The starting design is a nanobody modelled against GM21877 from Drosophila sechellia, and it sits across a largely hydrophobic, helical surface, using all three CDRs and a little framework.

Target: MFDTRITSVFDDTLYPKDLQKRAIVDQRLHYDSSALATTGRGLTAPLREGKTEIPKARFDALDEVYKTLDLFLESNDFLAGKYLTIADFHVIAVLSSTILLRDVDATMYPKLAGWIQRIRRLPYYEEANGSRMSQVANFIKSKKYTIV

Starting nanobody: QVQLVESGGGSVQAGGSLRLSCAASGSTSSIFLMGWFRQAPGKEREGVAALSRSGFFIYYANSVKGRFTVSLDNAKNTVYLQMNSLKPEDTALYYCAALAIFYGGGGKVRVLKYWGQGTQVTVSA

Computed backbone of the complex, before any changes:
């Protein structure tokens, strides 16, 4: 059973006042913006440019990000620690897009795969028909490419 | 900076409907979440409804599920709260809120909360 002590998107639990806990949340938000989102865009940029080939190295870079996210979850149920924070919400939104190009292999990244299931079971999670997700999925489905 | 301006409050009889609007201006591209809180006299402020700009997270308080609908027009940077089947216990000052994430140089991150001034909703029996 997931920890449900967080009942509001805007309460201080999602972005803690404790400076040490806050620093971890901030690092996870930065990692998402600087690594996961950037790596994901590196996979879609060739397709937006009309190319039909994506270098293997770009998929390898995403695999390294998945490995790092898996390590963040080695001893924690959530990305920034014991409890759900805004970092979890931020990362799952980006990760849901990158999975469309490269799924999270549960044998290679078991903690990350487990975390995805935990987040998707939250009462306030809503994957269906998000405008951003629909646009990304439609874009990717419209493209054919090979990995070189 | 983000500024939030609510509108749409007013008085209505029980069973009626109201639609609240909250327009965001300023650094709106930094907004991650938007939503609604309310506070009745003598009570603590409570979250009513919220959603992320991505659409992946949507929250409703149990007391409003099935009656209220939150939505976001990303082009207008405006969050709405459609309130149907209103009850006297929904009477409160309703606040718009936004949570924004700012990325600075050198890996800096700032997460800031913004609040509107509130709009009164009064539901008479």
């Amino acid at each position: 059973m997931f920890d449900t002590r967080i009942t509001s998107v805007f309460d201080d639990t999602l972005y803690p006042k404790d400076l040490q806990k806050r620093a971890i949340v901030d690092q996870r938000l930065h990692y998402d913006s600087s690594a996961l989102a950037t790596t994901g865009r590196g996979l879609t940029a060739p397709l937006r440019e009309g190319k039909t080939e994506i270098p293997k190295a770009r998929f390898d870079a995403l695999d390294e990000v998945y490995k790092t996210l898996d390590l963040f979850l080695e001893s924690n149920d959530f990305l920034a620690g014991k409890y759900l924070t805004i970092a979890d919400f931020h990362v799952i939104a980006v990760l849901s897009s990158t999975i469309l190009l490269r799924d999270v292999d549960a044998t290679m990244y078991p903690k990350l795969a487990g975390w995805i299931q935990r987040i998707r079971r939250l009462p306030y999670y809503e994957e269906a028909n998000g405008s951003r997700m629909s646009q990304v999925a439609n874009f990717i489905k419209s493209k054919k490419y090979t990995i070189v | 900076q983000v500024q939030l301006v609510e509108s749409g409050g007013g008085s209505v009889q029980a069973g009626g409907s109201l639609r609240l609007s909250c327009a965001a201006s300023g650094s709106t591209s930094s907004i991650f979440l938007m939503g609604w809180f309310r506070q009745a006299p003598g009570k603590e402020r409570e979250g009513v409804a919220a959603l992320s700009r991505s659409g992946f997270f949507i929250y409703y308080a149990n007391s409003v599920k099935g009656r209220f609908t939150v939505s976001l027009d990303n082009a207008k940077n405006t969050v709405y709260l459609q309130m149907n089947s209103l009850k006297p216990e929904d009477t409160a000052l309703y606040y718009c809120a936004a949570l924004a994430i700012f990325y600075g140089g050198g890996g800096k991150v700032r997460v800031l909360k913004y609040w509107g001034q509130g709009t009164q909703v009064t539901v008479s029996a």

Numbering is sequential along each chain, not by an antibody scheme. In CDR2, Phe56 and Phe57 settle against the target's Phe89, Ile92, Ala93, Tyr124 and Tyr125. Phe32 of CDR1 lies on target Phe89 and His90, CDR3 reaches the helix bearing Leu29 and Ser33, and several binder side chains surround target Phe10. Every structure here, and every verdict on whether binding rises, falls or holds, is computed rather than measured.

With isoleucine 58 to threonine and tyrosine 103 to arginine in place, the binder is predicted to underperform the starting design. Thr58 keeps the backbone hydrogen bond to target Tyr124, and Arg103 keeps the bond to target His90 while adding others to Leu29 and Ser33. Both mutations give up hydrophobic surface, which the extra bonds may not repay.

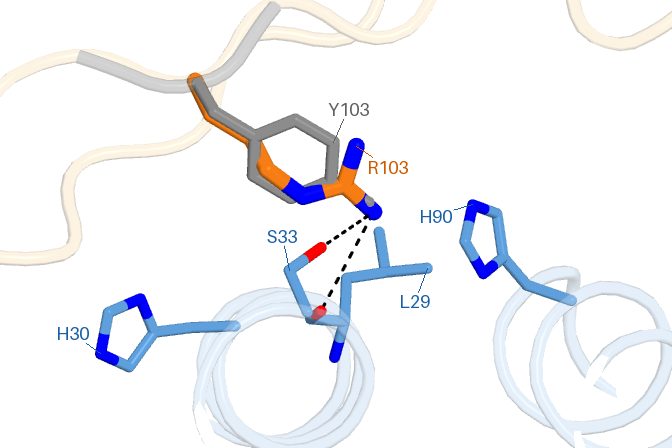
Tyrosine 103 to arginine, with the old side chain gray, the new one orange, and target Leu29, His30, Ser33 and His90 blue. The close-ups each come from a single predicted structure, whose polar contacts are dashed; a bond that most other predictions lack is treated as absent in the text.

In this model, tyrosine 59 to lysine appears to leave the binder worse at binding. The tyrosine lies against target Thr7 and hydrogen-bonds to its backbone. Lysine touches target Ile6 and Tyr124 but finds no replacement bond, so in this arrangement its charge probably goes unsatisfied.

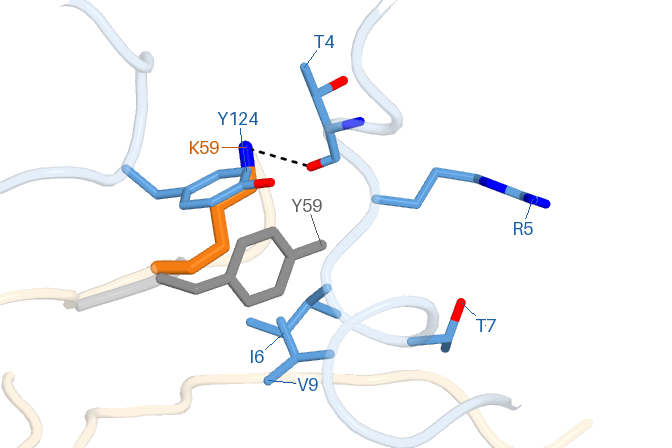
Tyrosine 59 to lysine, near target Ile6, Thr7, Val9 and Tyr124.

Following leucine 33 to isoleucine and phenylalanine 56 to leucine, predicted affinity increases. Ile33, in CDR1, reaches target Ile6 and Val9 as well as Phe10. Leu56 gives up target Ser96 but holds Ala93, Tyr125 and Met133. A closer fit to the target's N-terminal segment is plausible, though the credit cannot be divided. This mutant becomes the current lead.

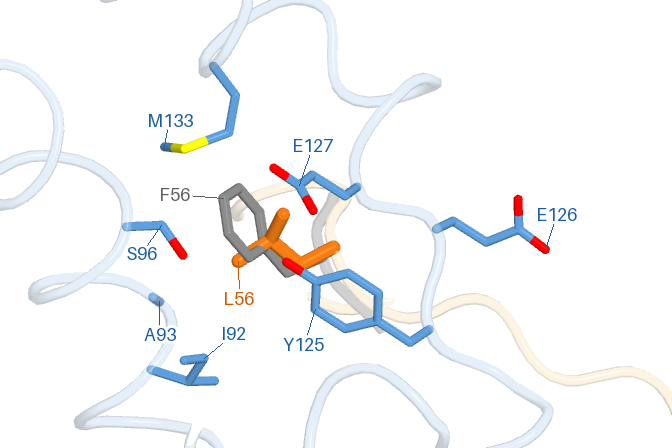
Phenylalanine 56 to leucine, among target Ala93, Ser96, Tyr125 and Met133.

There is reason to expect that serine 52 to phenylalanine and lysine 113 to aspartate together make binding stronger. Where the serine only grazed target Ile6, Phe52 lies against Phe10 and Phe89, adding an aromatic ring to an aromatic patch. In CDR3, position 113 trades a salt bridge with target Asp12 for one with Arg5, and bonds to the Ile6 backbone. The complex rearranges, and framework Phe37 leaves target Phe10 for Thr4, Ile6 and Val9. Both mutations join the current lead.

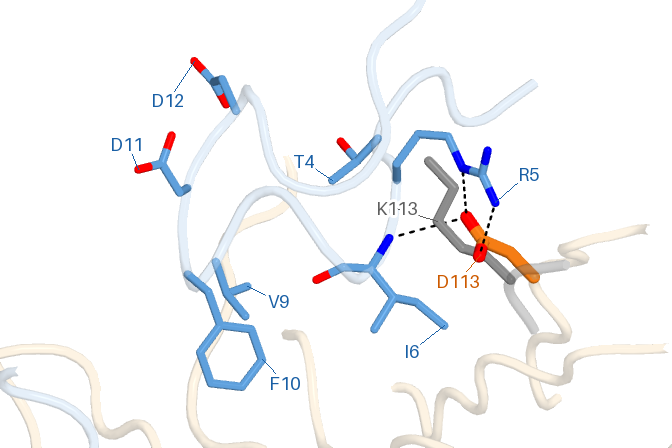
Lysine 113 to aspartate, with target Arg5, Ile6, Phe10 and Asp12.

Carrying leucine 99 to isoleucine and tyrosine 114 to aspartate, the binder is predicted to fall short of the current lead. Ile99 keeps target Ile6 and adds Thr7, while Asp114 loses only the tyrosine's glancing touch on Ile6. The contacts do not explain the drop.

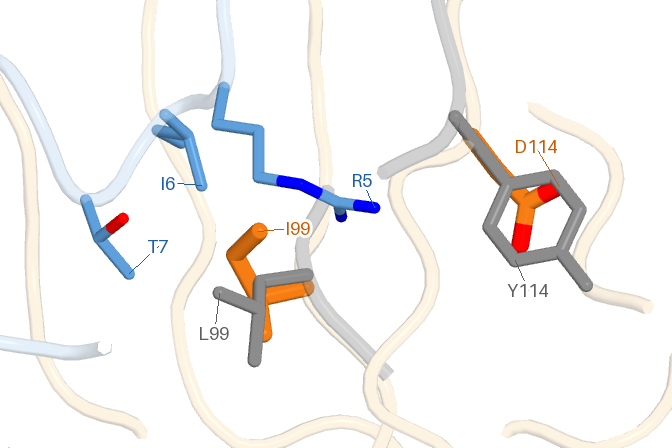
Leucine 99 to isoleucine and tyrosine 114 to aspartate, near target Arg5, Ile6 and Thr7.

Leucine 56 to serine appears, in the model, to leave the binder worse off. Serine still touches target Tyr125 and makes a backbone bond with Glu126, but it loses Ile92, Ala93 and Met133. It is probably too short and polar for this greasy recess.

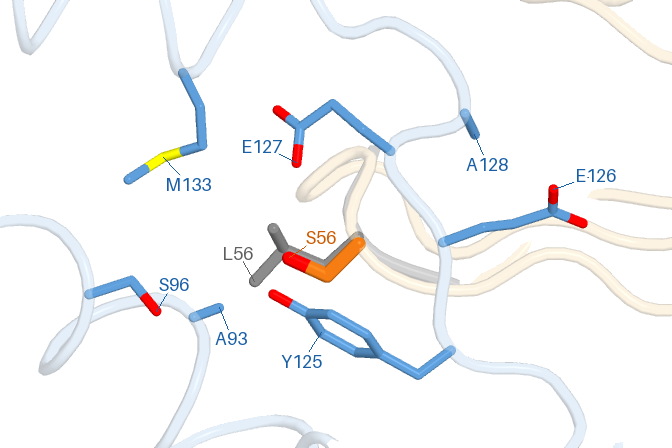
Leucine 56 to serine, with target Ala93, Tyr125, Glu126 and Met133.

After alanine 50 to asparagine and serine 54 to glycine, both in CDR2, computed affinity decreases. Asn50 meets target Val9 instead of Phe10, Gly54 all but loses target Ala93, and the binder resettles with Phe37 off target Thr4 and Ile6. An amide in such a hydrophobic spot could be responsible, as could a floppier loop.

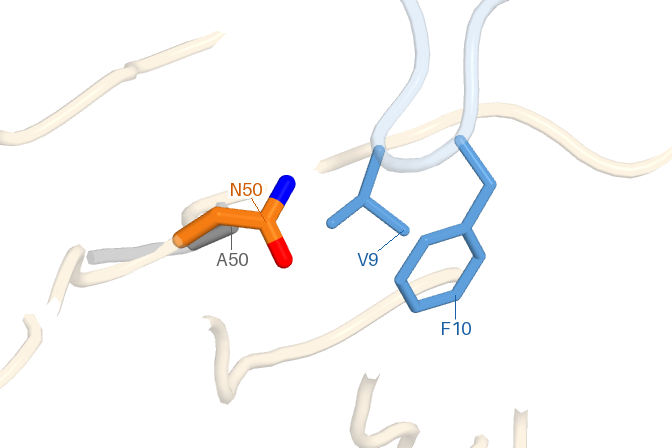
Alanine 50 to asparagine, beside target Val9 and Phe10.

We can expect serine 54 to proline with glycine 55 to aspartate to weaken binding. Pro54 keeps target Ala93, and Asp55 merely brushes Asn129 and Arg132, but the binder's Leu56 comes away from target Tyr125. Both mutations restrict the backbone, so I suspect a strained CDR2 turn.

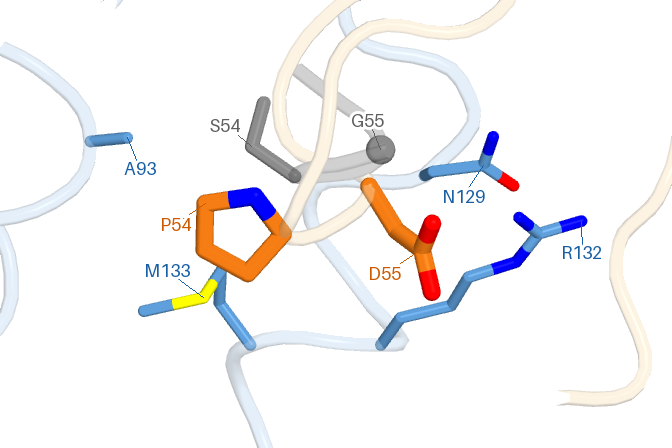
Serine 54 to proline and glycine 55 to aspartate, near target Ala93, Asn129 and Arg132.

With alanine 50 to threonine and tyrosine 59 to lysine, the binder is predicted to roughly match the current lead. Thr50 stays on target Phe10. Lys59 retains the contacts tyrosine now makes with target Val9, Phe10 and Tyr124, and adds a bond to the Val9 backbone. The mutations could be neutral or could offset each other, and the pair is not kept.

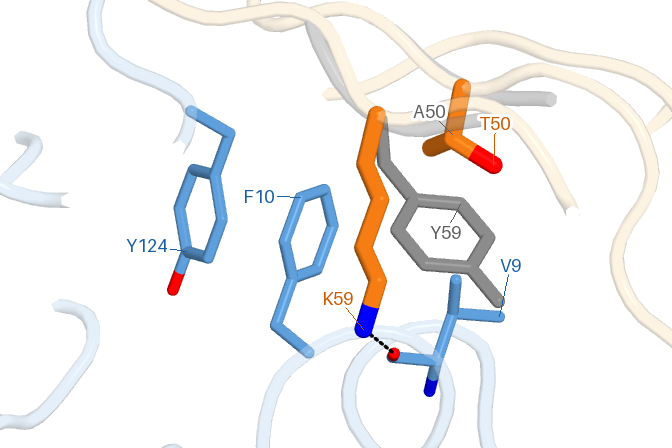
Tyrosine 59 to lysine and alanine 50 to threonine, against target Val9, Phe10 and Tyr124.

In this model, phenylalanine 57 to isoleucine and glycine 107 to phenylalanine leave the binder worse at binding. The ring at 57 reaches target Ile92, Ile119 and Leu122, and isoleucine loses all of them while picking up Phe10. Phe107, in CDR3, gains target His30, but probably cannot make up for an underfilled pocket.

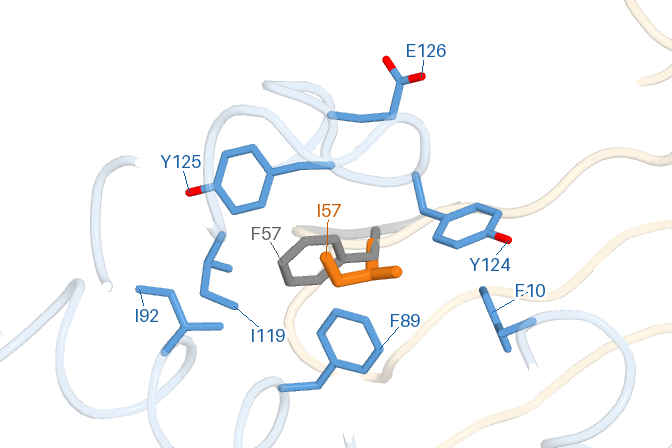
Phenylalanine 57 to isoleucine, among target Phe10, Phe89, Ile92, Ile119 and Tyr124.

Following phenylalanine 32 to tyrosine and tyrosine 59 to isoleucine, predicted affinity falls sharply. Tyr32 stays on target Phe89 and His90 and bonds to their backbone, while Ile59 loses target Val9. The binder's Ile33, Phe37 and Trp115 also shed contacts with the target's N-terminal segment. Accommodating the hydroxyl may be costly, but these changes hardly account for so large a fall.

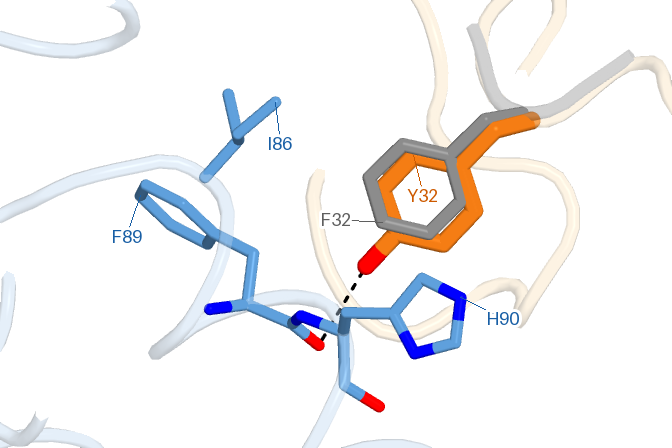
Phenylalanine 32 to tyrosine, with target Ile86, Phe89 and His90.

Glycine 55 to asparagine with leucine 56 to tyrosine is expected to make binding weaker. Asn55 bonds to the backbone of target Phe89, but Tyr56 abandons Ile92, Ala93, Tyr125 and Met133 for Glu126, Ala128 and Arg132. As with serine, the hydrophobic recess is vacated, which may outweigh the new polar contacts.

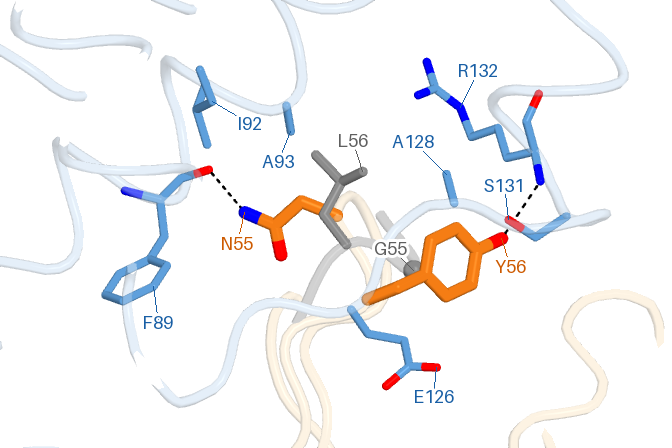
Leucine 56 to tyrosine and glycine 55 to asparagine, near target Phe89, Ile92, Glu126 and Arg132.

With tyrosine 103 to arginine and aspartate 113 to arginine, the binder is predicted to trail the current lead. Arg103 bonds to target Ser33 and His90 but lacks the ring's contact with Leu29 and His30. Arg113 pairs with target Asp12 instead of Arg5, and the complex slips toward its earlier arrangement, with binder Phe37 back on target Phe10. Either loss could matter.

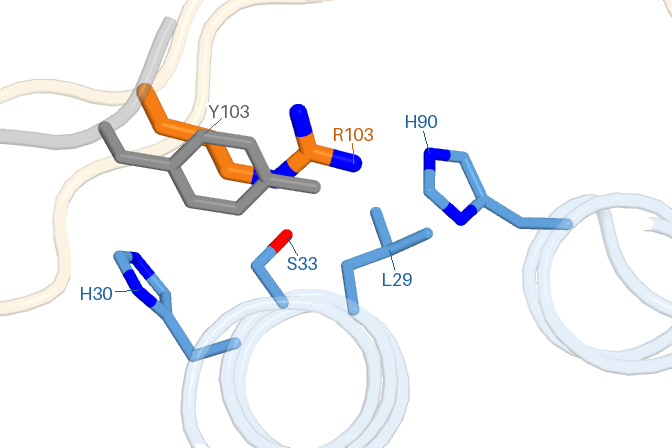
Tyrosine 103 to arginine, with target Leu29, His30, Ser33 and His90.

Phenylalanine 32 to methionine and valine 111 to serine appear to leave the modelled binder far worse at binding. Met32 exchanges target Phe89 for Ile86, while Ser111, in CDR3, loses Ile86 and the backbone bond to target Arg5. The binder's Tyr103 also lets go of target His90. Two neighbouring hydrophobic supports seem to be weakened at once.

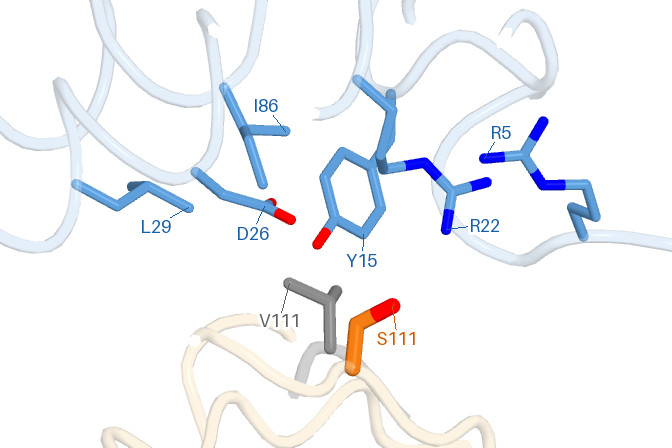
Valine 111 to serine, near target Arg5, Tyr15 and Ile86.

After tyrosine 103 to arginine and aspartate 113 to lysine, computed affinity decreases. Arg103 again loses target Leu29 and His30, and Lys113 returns to target Phe10 and Asp12, with Phe37 of the binder following it to Phe10. Both basic residues bring this rearrangement, suggesting that the charge at 113 helps set how the target's N-terminal segment lies, though Arg103 accompanies each.

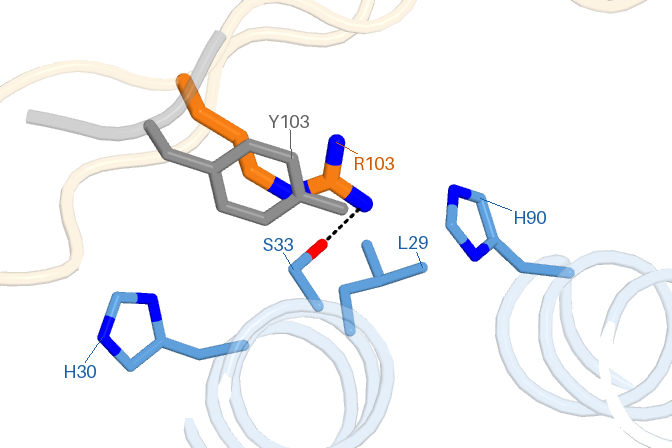
Tyrosine 103 to arginine, beside target Leu29, His30, Ser33 and His90.

There is reason to expect that tyrosine 59 to lysine, made alone on the current lead, makes binding stronger. Lysine keeps contact with target Val9, Phe10 and Tyr124, and hydrogen-bonds to the backbone of both Val9 and Phe10. The rearranged interface seems to offer its amine partners that the starting design did not. The comparison also suggests that Thr50 cancelled this benefit earlier. The mutation is kept.

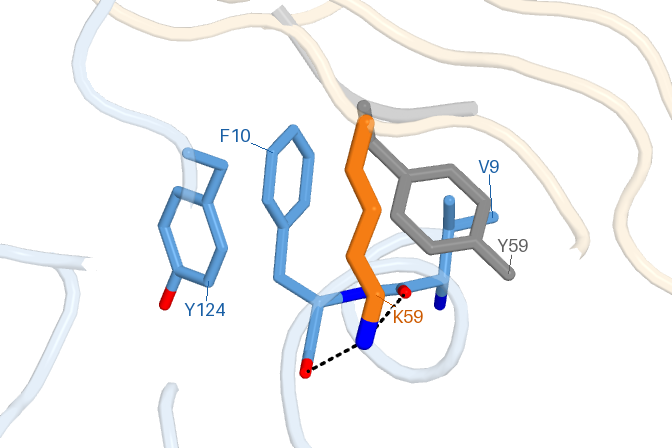
Tyrosine 59 to lysine, against target Val9, Phe10 and Tyr124.

That mutant is the best design overall, combining Ile33, Phe52, Leu56, Lys59 and Asp113. It is predicted to bind far better than the starting design, and its interface is modelled with confidence.

Final nanobody: QVQLVESGGGSVQAGGSLRLSCAASGSTSSIFIMGWFRQAPGKEREGVAALFRSGLFIKYANSVKGRFTVSLDNAKNTVYLQMNSLKPEDTALYYCAALAIFYGGGGKVRVLDYWGQGTQVTVSA

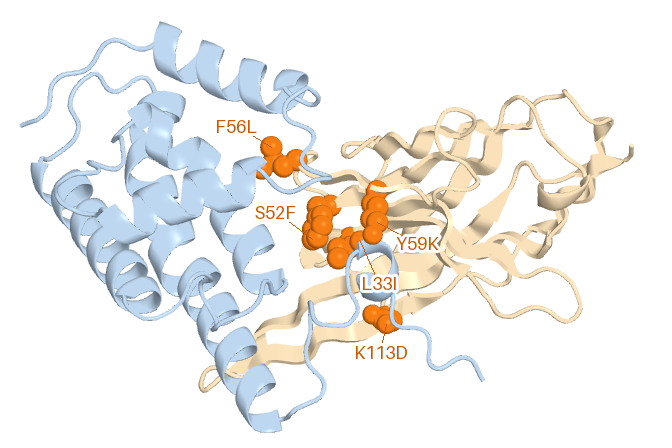
The final complex, target pale blue and binder pale orange, with side chains that differ from the start as orange spheres.

What the predictions favor against this target is a well-filled hydrophobic core with a few precisely placed charges. On the binder, that means phenylalanine at 57 reaching target Ile92 and Ile119, leucine at 56 against Tyr125 and Met133, and phenylalanines at 32 and 52 on Phe89. In CDR3, they favor tyrosine at 103 beside target Leu29 and His90, and valine at 111 against Tyr15 and Ile86. The target's N-terminal segment is best held by binder Phe37, a small alanine at 50, aspartate at 113 facing Arg5, and lysine at 59, provided it can reach the Val9 and Phe10 backbone. The predictions argue against a small polar residue at 56 and, less cleanly because the mutations came in pairs, against shrinking 57 or 111, replacing Phe32, altering the turn at 54 and 55, or putting positive charge at 103 or 113. Extra hydrogen bonds seldom appear to repay lost hydrophobic contact.